The surface that the binder covers on its target, an HPt domain-containing protein from Pelotomaculum, is formed by neighbouring helices and a loop near the amino terminus. It presents phenylalanines, valines and an isoleucine, together with serines and several charged side chains.

Target sequence: MVEGVNIDFFDVVIEAFLLEMPSRLESLRSALARGDAAAVRAQAQSMKSGGVFIGIGRFAGLCRELEALALTGDTAGAGGLVSEIEAEYARVEQDLWRRLGR

The binder is a three-helix miniprotein of 81 residues, starting as: SALEDLDEETQADVIEMIWRVIVRRFERLARAGDLSPEDLRRRKELFLKELRDYARRLRESGNFSGADIIMEIIERLEALQ

Co-folded model of the target and the binder:
């Protein structure tokens, strides 16, 4: 067996999610700090899509709430929601890496 | 659901994210050294079968954006030699 080679599609999708999410969370925080509602919405939408695709419903639900809040053009209440998203990501990340054998 | 709401640009971003991982994994498999071209082709065919089944399940569950993403990945794989 060749180490590190896995072509099971669900594992590919999980890996793609894990590799992209730290950068998206960083961009989300930066957009929030700037008050850039369009950028917050765009990141929330992308993160929601990733979460739905791999089946992590609570993460996706929080991202949906943030997307909706940002759509109103007002990010003043978004900080708590971003903190919840970060906490939920931290919770699922460990299990997802474990599934991948890492 | 989230994937049925994707615009085309966001859908393309998800496709590229997944495609990069697929390419990397097949390149690693090819470099690992002991597989014949026939073995590599067989693994690609098995992976395509899994993708088609996954797209079908997404479609049956109403996740049409997800199914479209998988169909694009299938098309890219089929276009490779």

All structures and changes in binding described here come from computation, not experiment. Each design is compared with the best so far, called the parent sequence, and its substitutions are kept only if it improves on that parent. Residues belong to the binder unless identified as the target's.

The first design has asparagine in place of both Ser1 and Glu50, arginine in place of Leu29 and phenylalanine in place of Leu51. Ser1 has no lasting contact, Leu29 grazes target Val5, Glu50 lies near the like charge of target Asp8, and Leu51 rests on target Phe9. The variant's predicted affinity is maintained. Asn50 and Leu46 now meet target Ile7, Phe51 stays on target Phe9, and Arg29 finds no partner. Gains and losses may cancel.

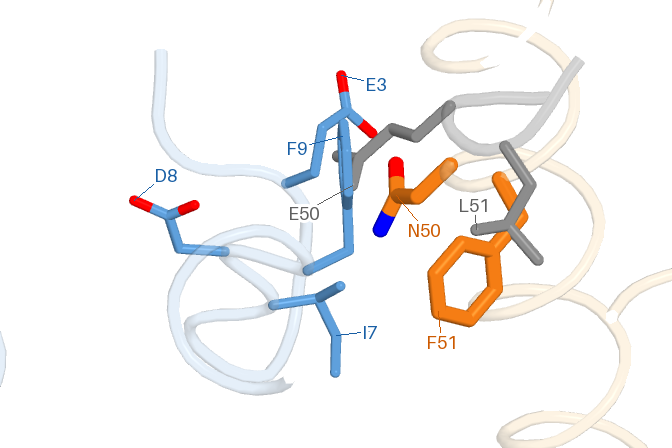
Asparagine in place of Glu50 and phenylalanine in place of Leu51, with old side chains gray, new ones orange, and target residues, including Ile7, Asp8 and Phe9, blue. These views use one predicted model apiece and draw its polar contacts as dashes; the text follows the consensus of the predictions, so the two can differ.

The next design puts tyrosine in place of Arg43, a second-helix residue with no stable target contact. The model marks it as probably a worse binder. No reliable bound arrangement emerges, so contacts cannot explain the loss.

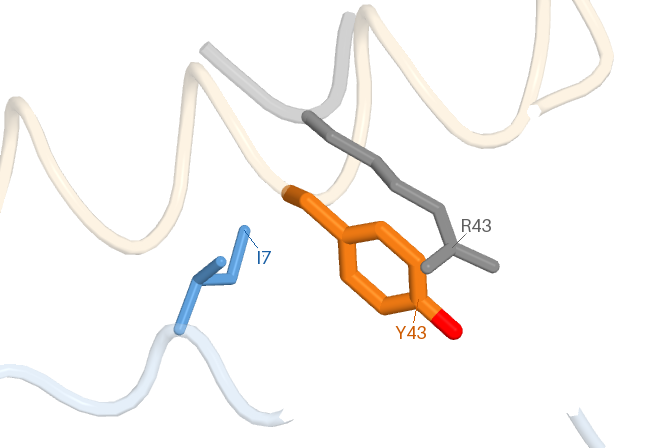
Tyrosine in place of Arg43, superimposed on the parent's pose near target Ile7.

In the first helix, glutamate is tried in place of Thr10, which only brushes target Ser46 and Ser49. The binder is now predicted to bind far more readily, and this design becomes the parent sequence. Glu10 lies against target Gln45 and Ser49 and forms a salt bridge with target Lys48, which presumably outweighs repulsion from target Glu67. New contacts also appear elsewhere, including Glu4 against target Val52 and a hydrogen bond from Asp13 to target Ser46, while Leu3 leaves target Phe53.

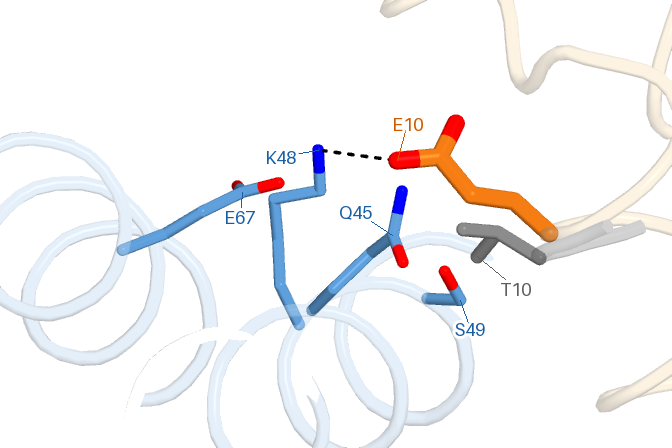
Glutamate in place of Thr10 among target Gln45, Lys48, Ser49 and Glu67, with the old binder superimposed on the new pose.

Phenylalanine next goes in place of Leu3, in the opening loop and now free of the target. Against the parent sequence, computed binding is equivalent. The ring finds no lasting contact either, so its extra hydrophobic surface apparently goes unused.

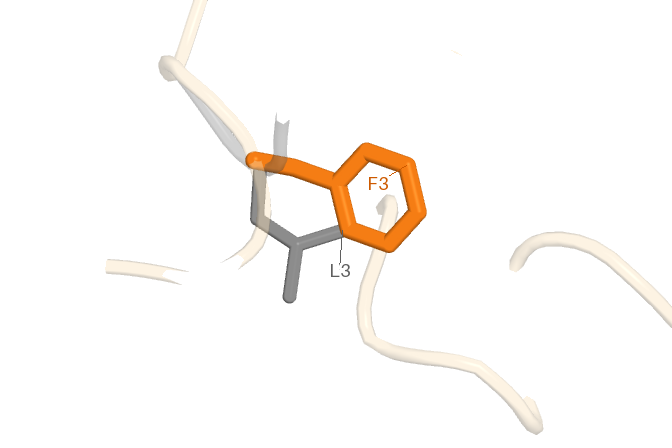
Phenylalanine in place of Leu3, with no target residue near enough to draw.

Another design has tryptophan in place of Asp34, a loop residue that grazes target Val2. After this substitution, the binder is expected to bind more loosely. Trp34 does rest on target Val5, so the contacts leave the loss unexplained. One possibility is that the loop's shape suits a small polar residue.

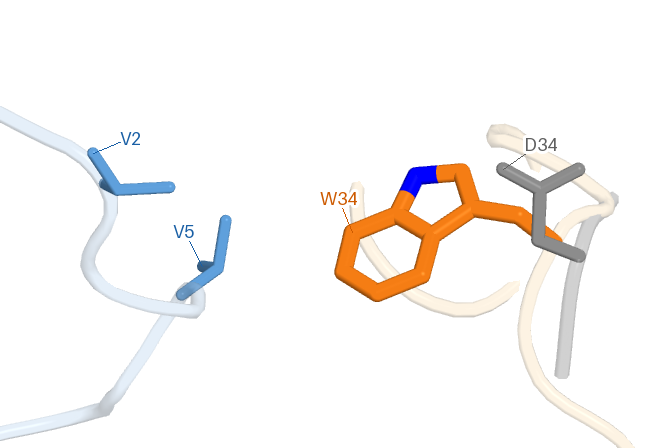
Tryptophan in place of Asp34, beside target Val2 and Val5.

The following design combines glutamate in place of Asp13, histidine in place of Phe26, lysine in place of Arg28 and aspartate in place of Glu50. Asp13 hydrogen-bonds to target Ser46, Phe26 covers target Ile7, Arg28 skims target Glu3 and Val5, and Glu50 bonds to the backbone of target Phe9. Predicted affinity falls steeply. The binder shifts, positions 26, 28 and 50 disengage, and Glu4 loses salt bridges to target Lys48 and Arg64. Glu13 keeps its hydrogen bond, making the more polar His26 and shorter Asp50 plausible, though unproven, causes.

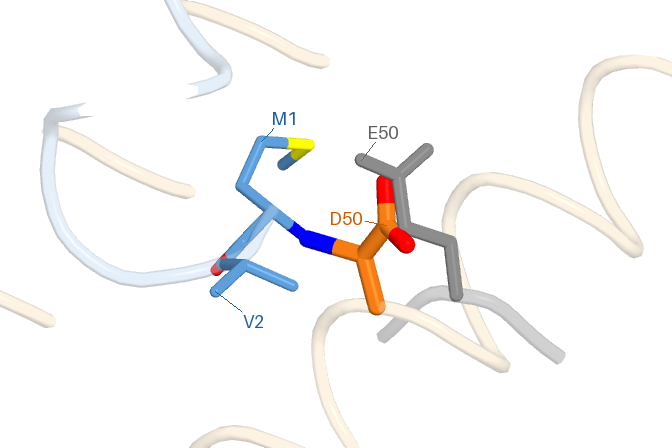
Aspartate in place of Glu50, with target Met1 and Val2 and the old binder superimposed on the new pose.

Next come glutamate in place of Leu6, methionine in place of Glu9, proline in place of Ile18 and phenylalanine in place of Leu29. Leu6 contacts target Ser49 and Val52, Glu9 grazes target Gln45, Ile18 sits against target Phe9, Val13 and Phe53, and Leu29 meets target Val5 and Ile7. The prediction is of a much worse binder, with no dependable placement on the target. Proline cannot donate a backbone hydrogen bond and may disrupt the first helix, although the other substitutions could contribute.

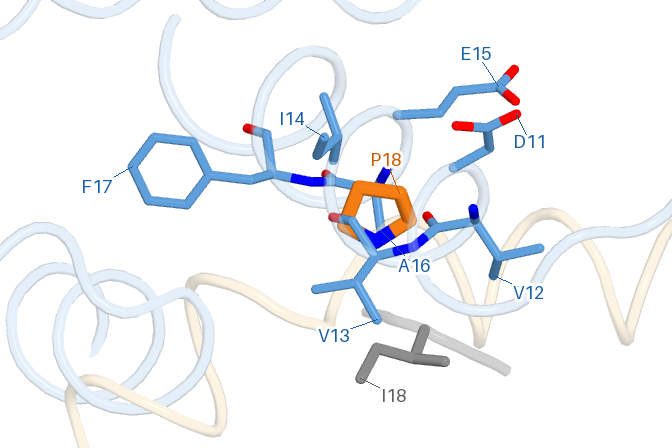
Proline in place of Ile18, superimposed on the parent's pose beside target Asp11 through Phe17.

Glutamate in place of Asp13, the partner of target Ser46, is then tried alone. The binder is predicted to bind as before. Glu13 preserves the hydrogen bond and leans on that serine, suggesting that the earlier loss involving this substitution depended on its companions.

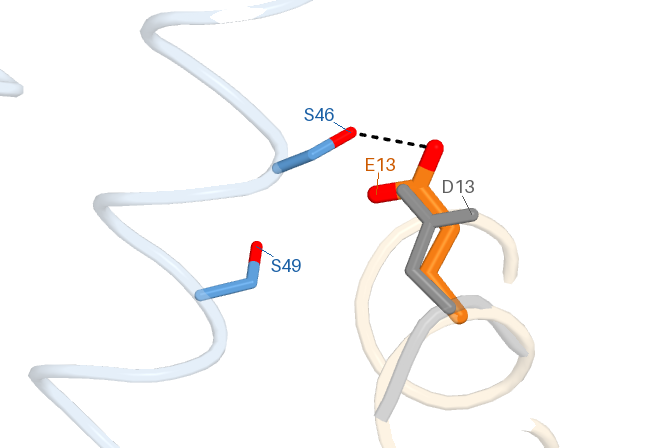
Glutamate in place of Asp13, beside target Ser46 and Ser49.

A further design has glutamine in place of Glu4, tryptophan in place of Glu9, arginine in place of Asp13 and isoleucine in place of Arg25. Glu4 pairs with target Lys48 and Arg64, Glu9 brushes target Gln45, Asp13 bonds to target Ser46, and Arg25 contacts target Asn6, Ile7 and Val12 while pairing with target Glu15. Computed binding matches that of the parent sequence. These salt bridges vanish, but Trp9 lies across target Gln45 and Ser46, Ile25 retains target Ile7, and Glu10 gains a hydrogen bond to target Gln45. The new contacts may compensate.

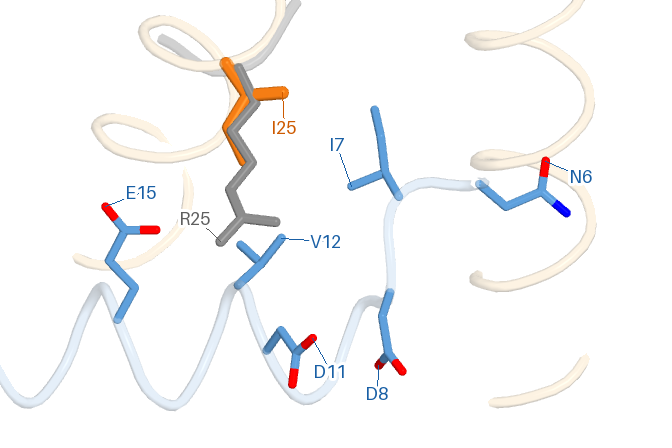
Isoleucine in place of Arg25, near target Asn6, Ile7, Val12 and Glu15.

The next design carries phenylalanine in place of Leu3, glycine in place of Arg28, glutamine in place of Glu50 and valine in place of Ile70. Leu3 and Arg28 make little or no contact, Glu50 bonds to the backbone of target Phe9 near target Asp8, and Ile70, in the third helix, touches target Phe9 and Phe53. After these substitutions, the binder is expected to bind tighter, and all four enter the parent sequence. Gln50 hydrogen-bonds to the backbone of both target Ile7 and Phe9, Val70 keeps both phenylalanines, and Phe3 and Gly28 have no partners. An amide avoids repulsion from target Asp8 and can donate as well as accept hydrogen bonds, a likely explanation that no single substitution confirms.

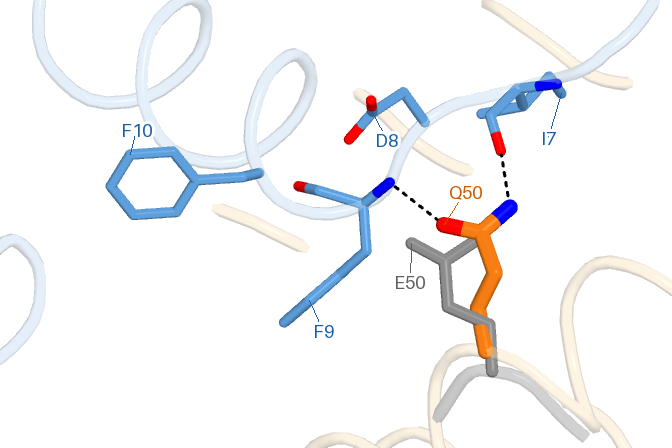
Glutamine in place of Glu50, beside target Ile7, Asp8, Phe9 and Phe10.

Alanine then goes in place of Met71, a third-helix residue without a lasting target contact. The variant's predicted affinity is maintained. Ala71 has no partner either, consistent with a position outside the interface.

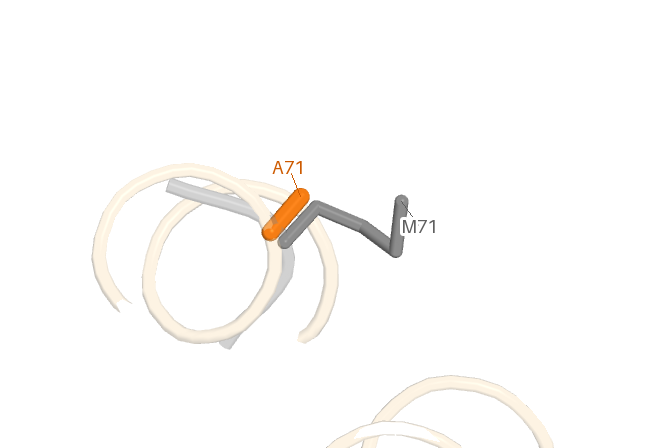
Alanine in place of Met71, with no target residue within drawing range.

In the second helix, aspartate is put in place of Leu46, which skims target Asn6. The model rates this as probably a neutral change. Asp46 makes no stable contact, and the leucine presumably contributes little.

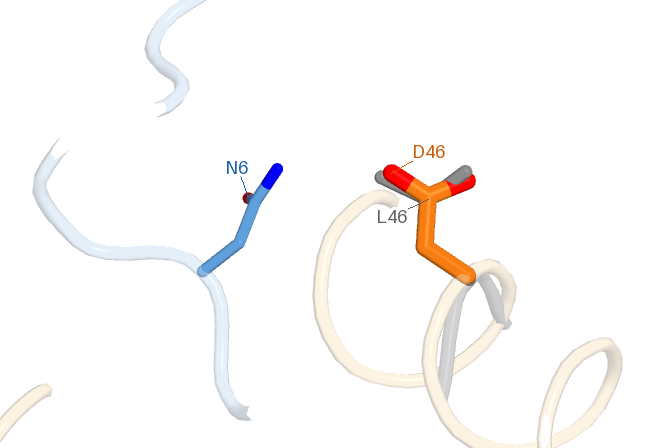
Aspartate in place of Leu46, near target Asn6.

Another combination has valine in place of Glu4, histidine in place of both Leu6 and Glu10, and leucine in place of Val21. Both glutamates pair with target Lys48, Leu6 lies on target Ser49 and Val52, and Val21 meets target Val12, Glu15 and Ala16. The binder is now predicted to bind far less readily. It shifts, positions 4 and 6 disengage, and Asp13 and Val14 lose their contacts. His10 bonds to target Arg24 and Leu21 additionally reaches target Leu19, but these gains apparently cannot replace the hold around target Lys48 and Ser49.

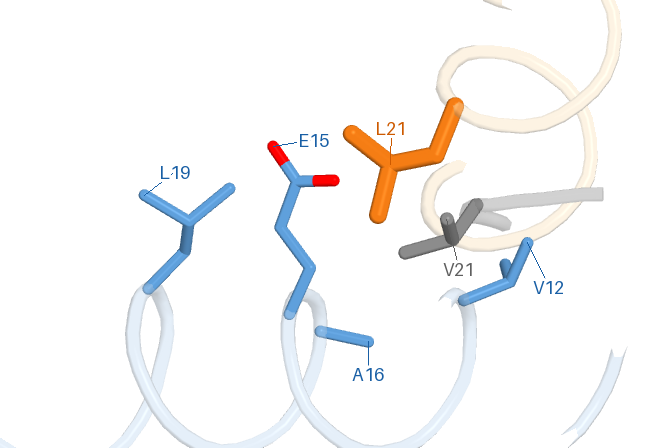
Leucine in place of Val21, among target Val12, Glu15, Ala16 and Leu19.

Phenylalanine in place of Leu51, which rests on target Phe9, now appears alone. Against the parent sequence, computed binding is worse. Phe51 keeps that contact, and Ile22 and Arg25 gain target Val12, but Phe26 and Leu29 lose target Ile7 and Arg43 loses target Val5. The larger ring may displace the target's loop. Its apparent tolerance in the first design could reflect the different residues at positions 29 and 50.

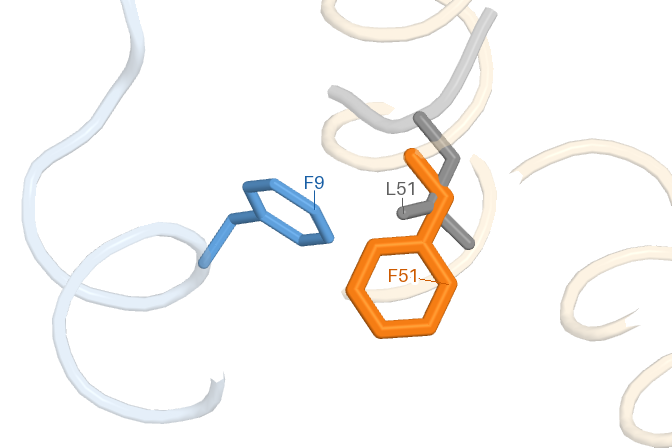
Phenylalanine in place of Leu51, against target Phe9.

The next design has tryptophan in place of Glu4, tyrosine in place of Glu10, leucine in place of Val14 and valine in place of Phe47. The glutamates engage target Lys48, Val14 touches target Ser49 and Phe53, and Phe47 covers target Ile7 and Phe9. By prediction, this is probably a far worse binder. No trustworthy complex emerges, perhaps because charge pairing and hydrophobic fit are disturbed together.

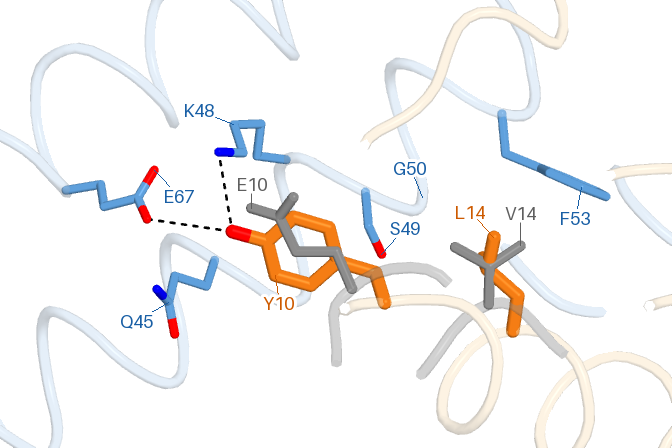
Tyrosine in place of Glu10 and leucine in place of Val14, superimposed on the parent's pose near target Gln45, Lys48, Ser49 and Phe53.

Lysine is then tried in place of Arg25, the first-helix partner of target Glu15. After this substitution, the binder is expected to bind as before. Lys25 keeps the salt bridge and touches target Ile7, though it lies near the like charge of target Arg102. Either positive side chain seems to serve.

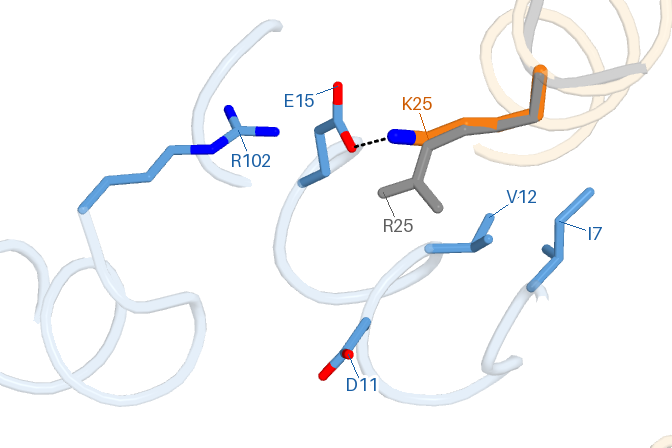
Lysine in place of Arg25, near target Ile7, Glu15 and Arg102.

A further design has arginine in place of Glu9, glutamate in place of Arg20, glutamine in place of Arg24 and histidine in place of Gln50. Glu9 and Arg24 only graze the target, whereas Arg20 pairs with target Glu20 and Gln50 bonds to the backbone of target Ile7 and Phe9. The variant's predicted affinity decreases. Arg9 still brushes target Gln45, but the other three have no lasting contact. The lost salt bridge and backbone bonds are likely causes, though their effects cannot be separated.

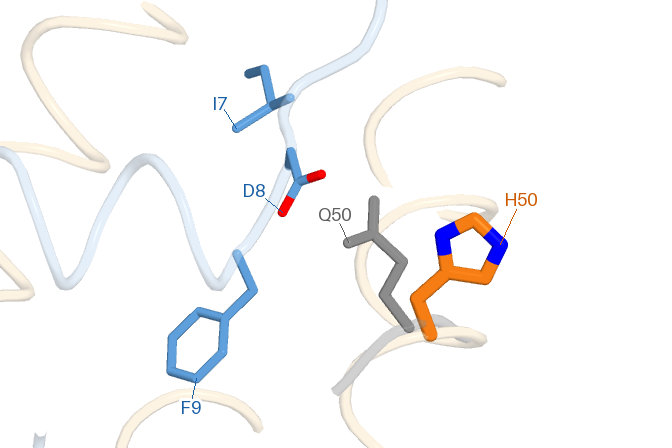
Histidine in place of Gln50, beside target Ile7, Asp8 and Phe9.

The best design overall, predicted to bind far better than the start, has phenylalanine in place of Leu3, glutamate in place of Thr10, glycine in place of Arg28, glutamine in place of Glu50 and valine in place of Ile70.

Its sequence is: SAFEDLDEEEQADVIEMIWRVIVRRFEGLARAGDLSPEDLRRRKELFLKQLRDYARRLRESGNFSGADIVMEIIERLEALQ

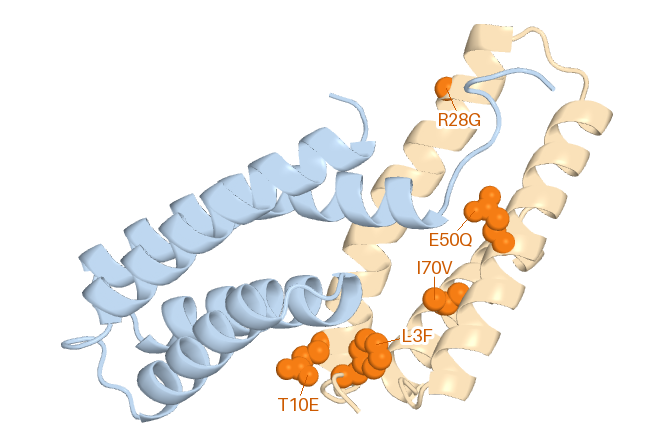
The final complex, with the target pale blue, the binder pale orange and side chains that differ from the start as orange spheres.

Against this target, the predictions favor a hydrophobic centre bordered by matched polar groups. Val14, Ile18, Phe47, Leu51, Tyr54 and Val70 together cover target Phe9 and Phe53, Phe26 and Leu29 meet target Ile7, and Leu6 rests on target Val52. The clearest single gain is glutamate at position 10, facing target Lys48. Evidence from combined substitutions also favors glutamine at position 50 for the target's backbone and arginine at position 20 for target Glu20. The salt bridges of Glu4 and Arg25 appear replaceable when other contacts compensate, and positions 3, 13, 46 and 71 tolerate some change. The predictions argue against phenylalanine at position 51, tryptophan at 34 and tyrosine at 43 and, less directly, against proline in the first helix or removing the negative charges at positions 4 and 10 together.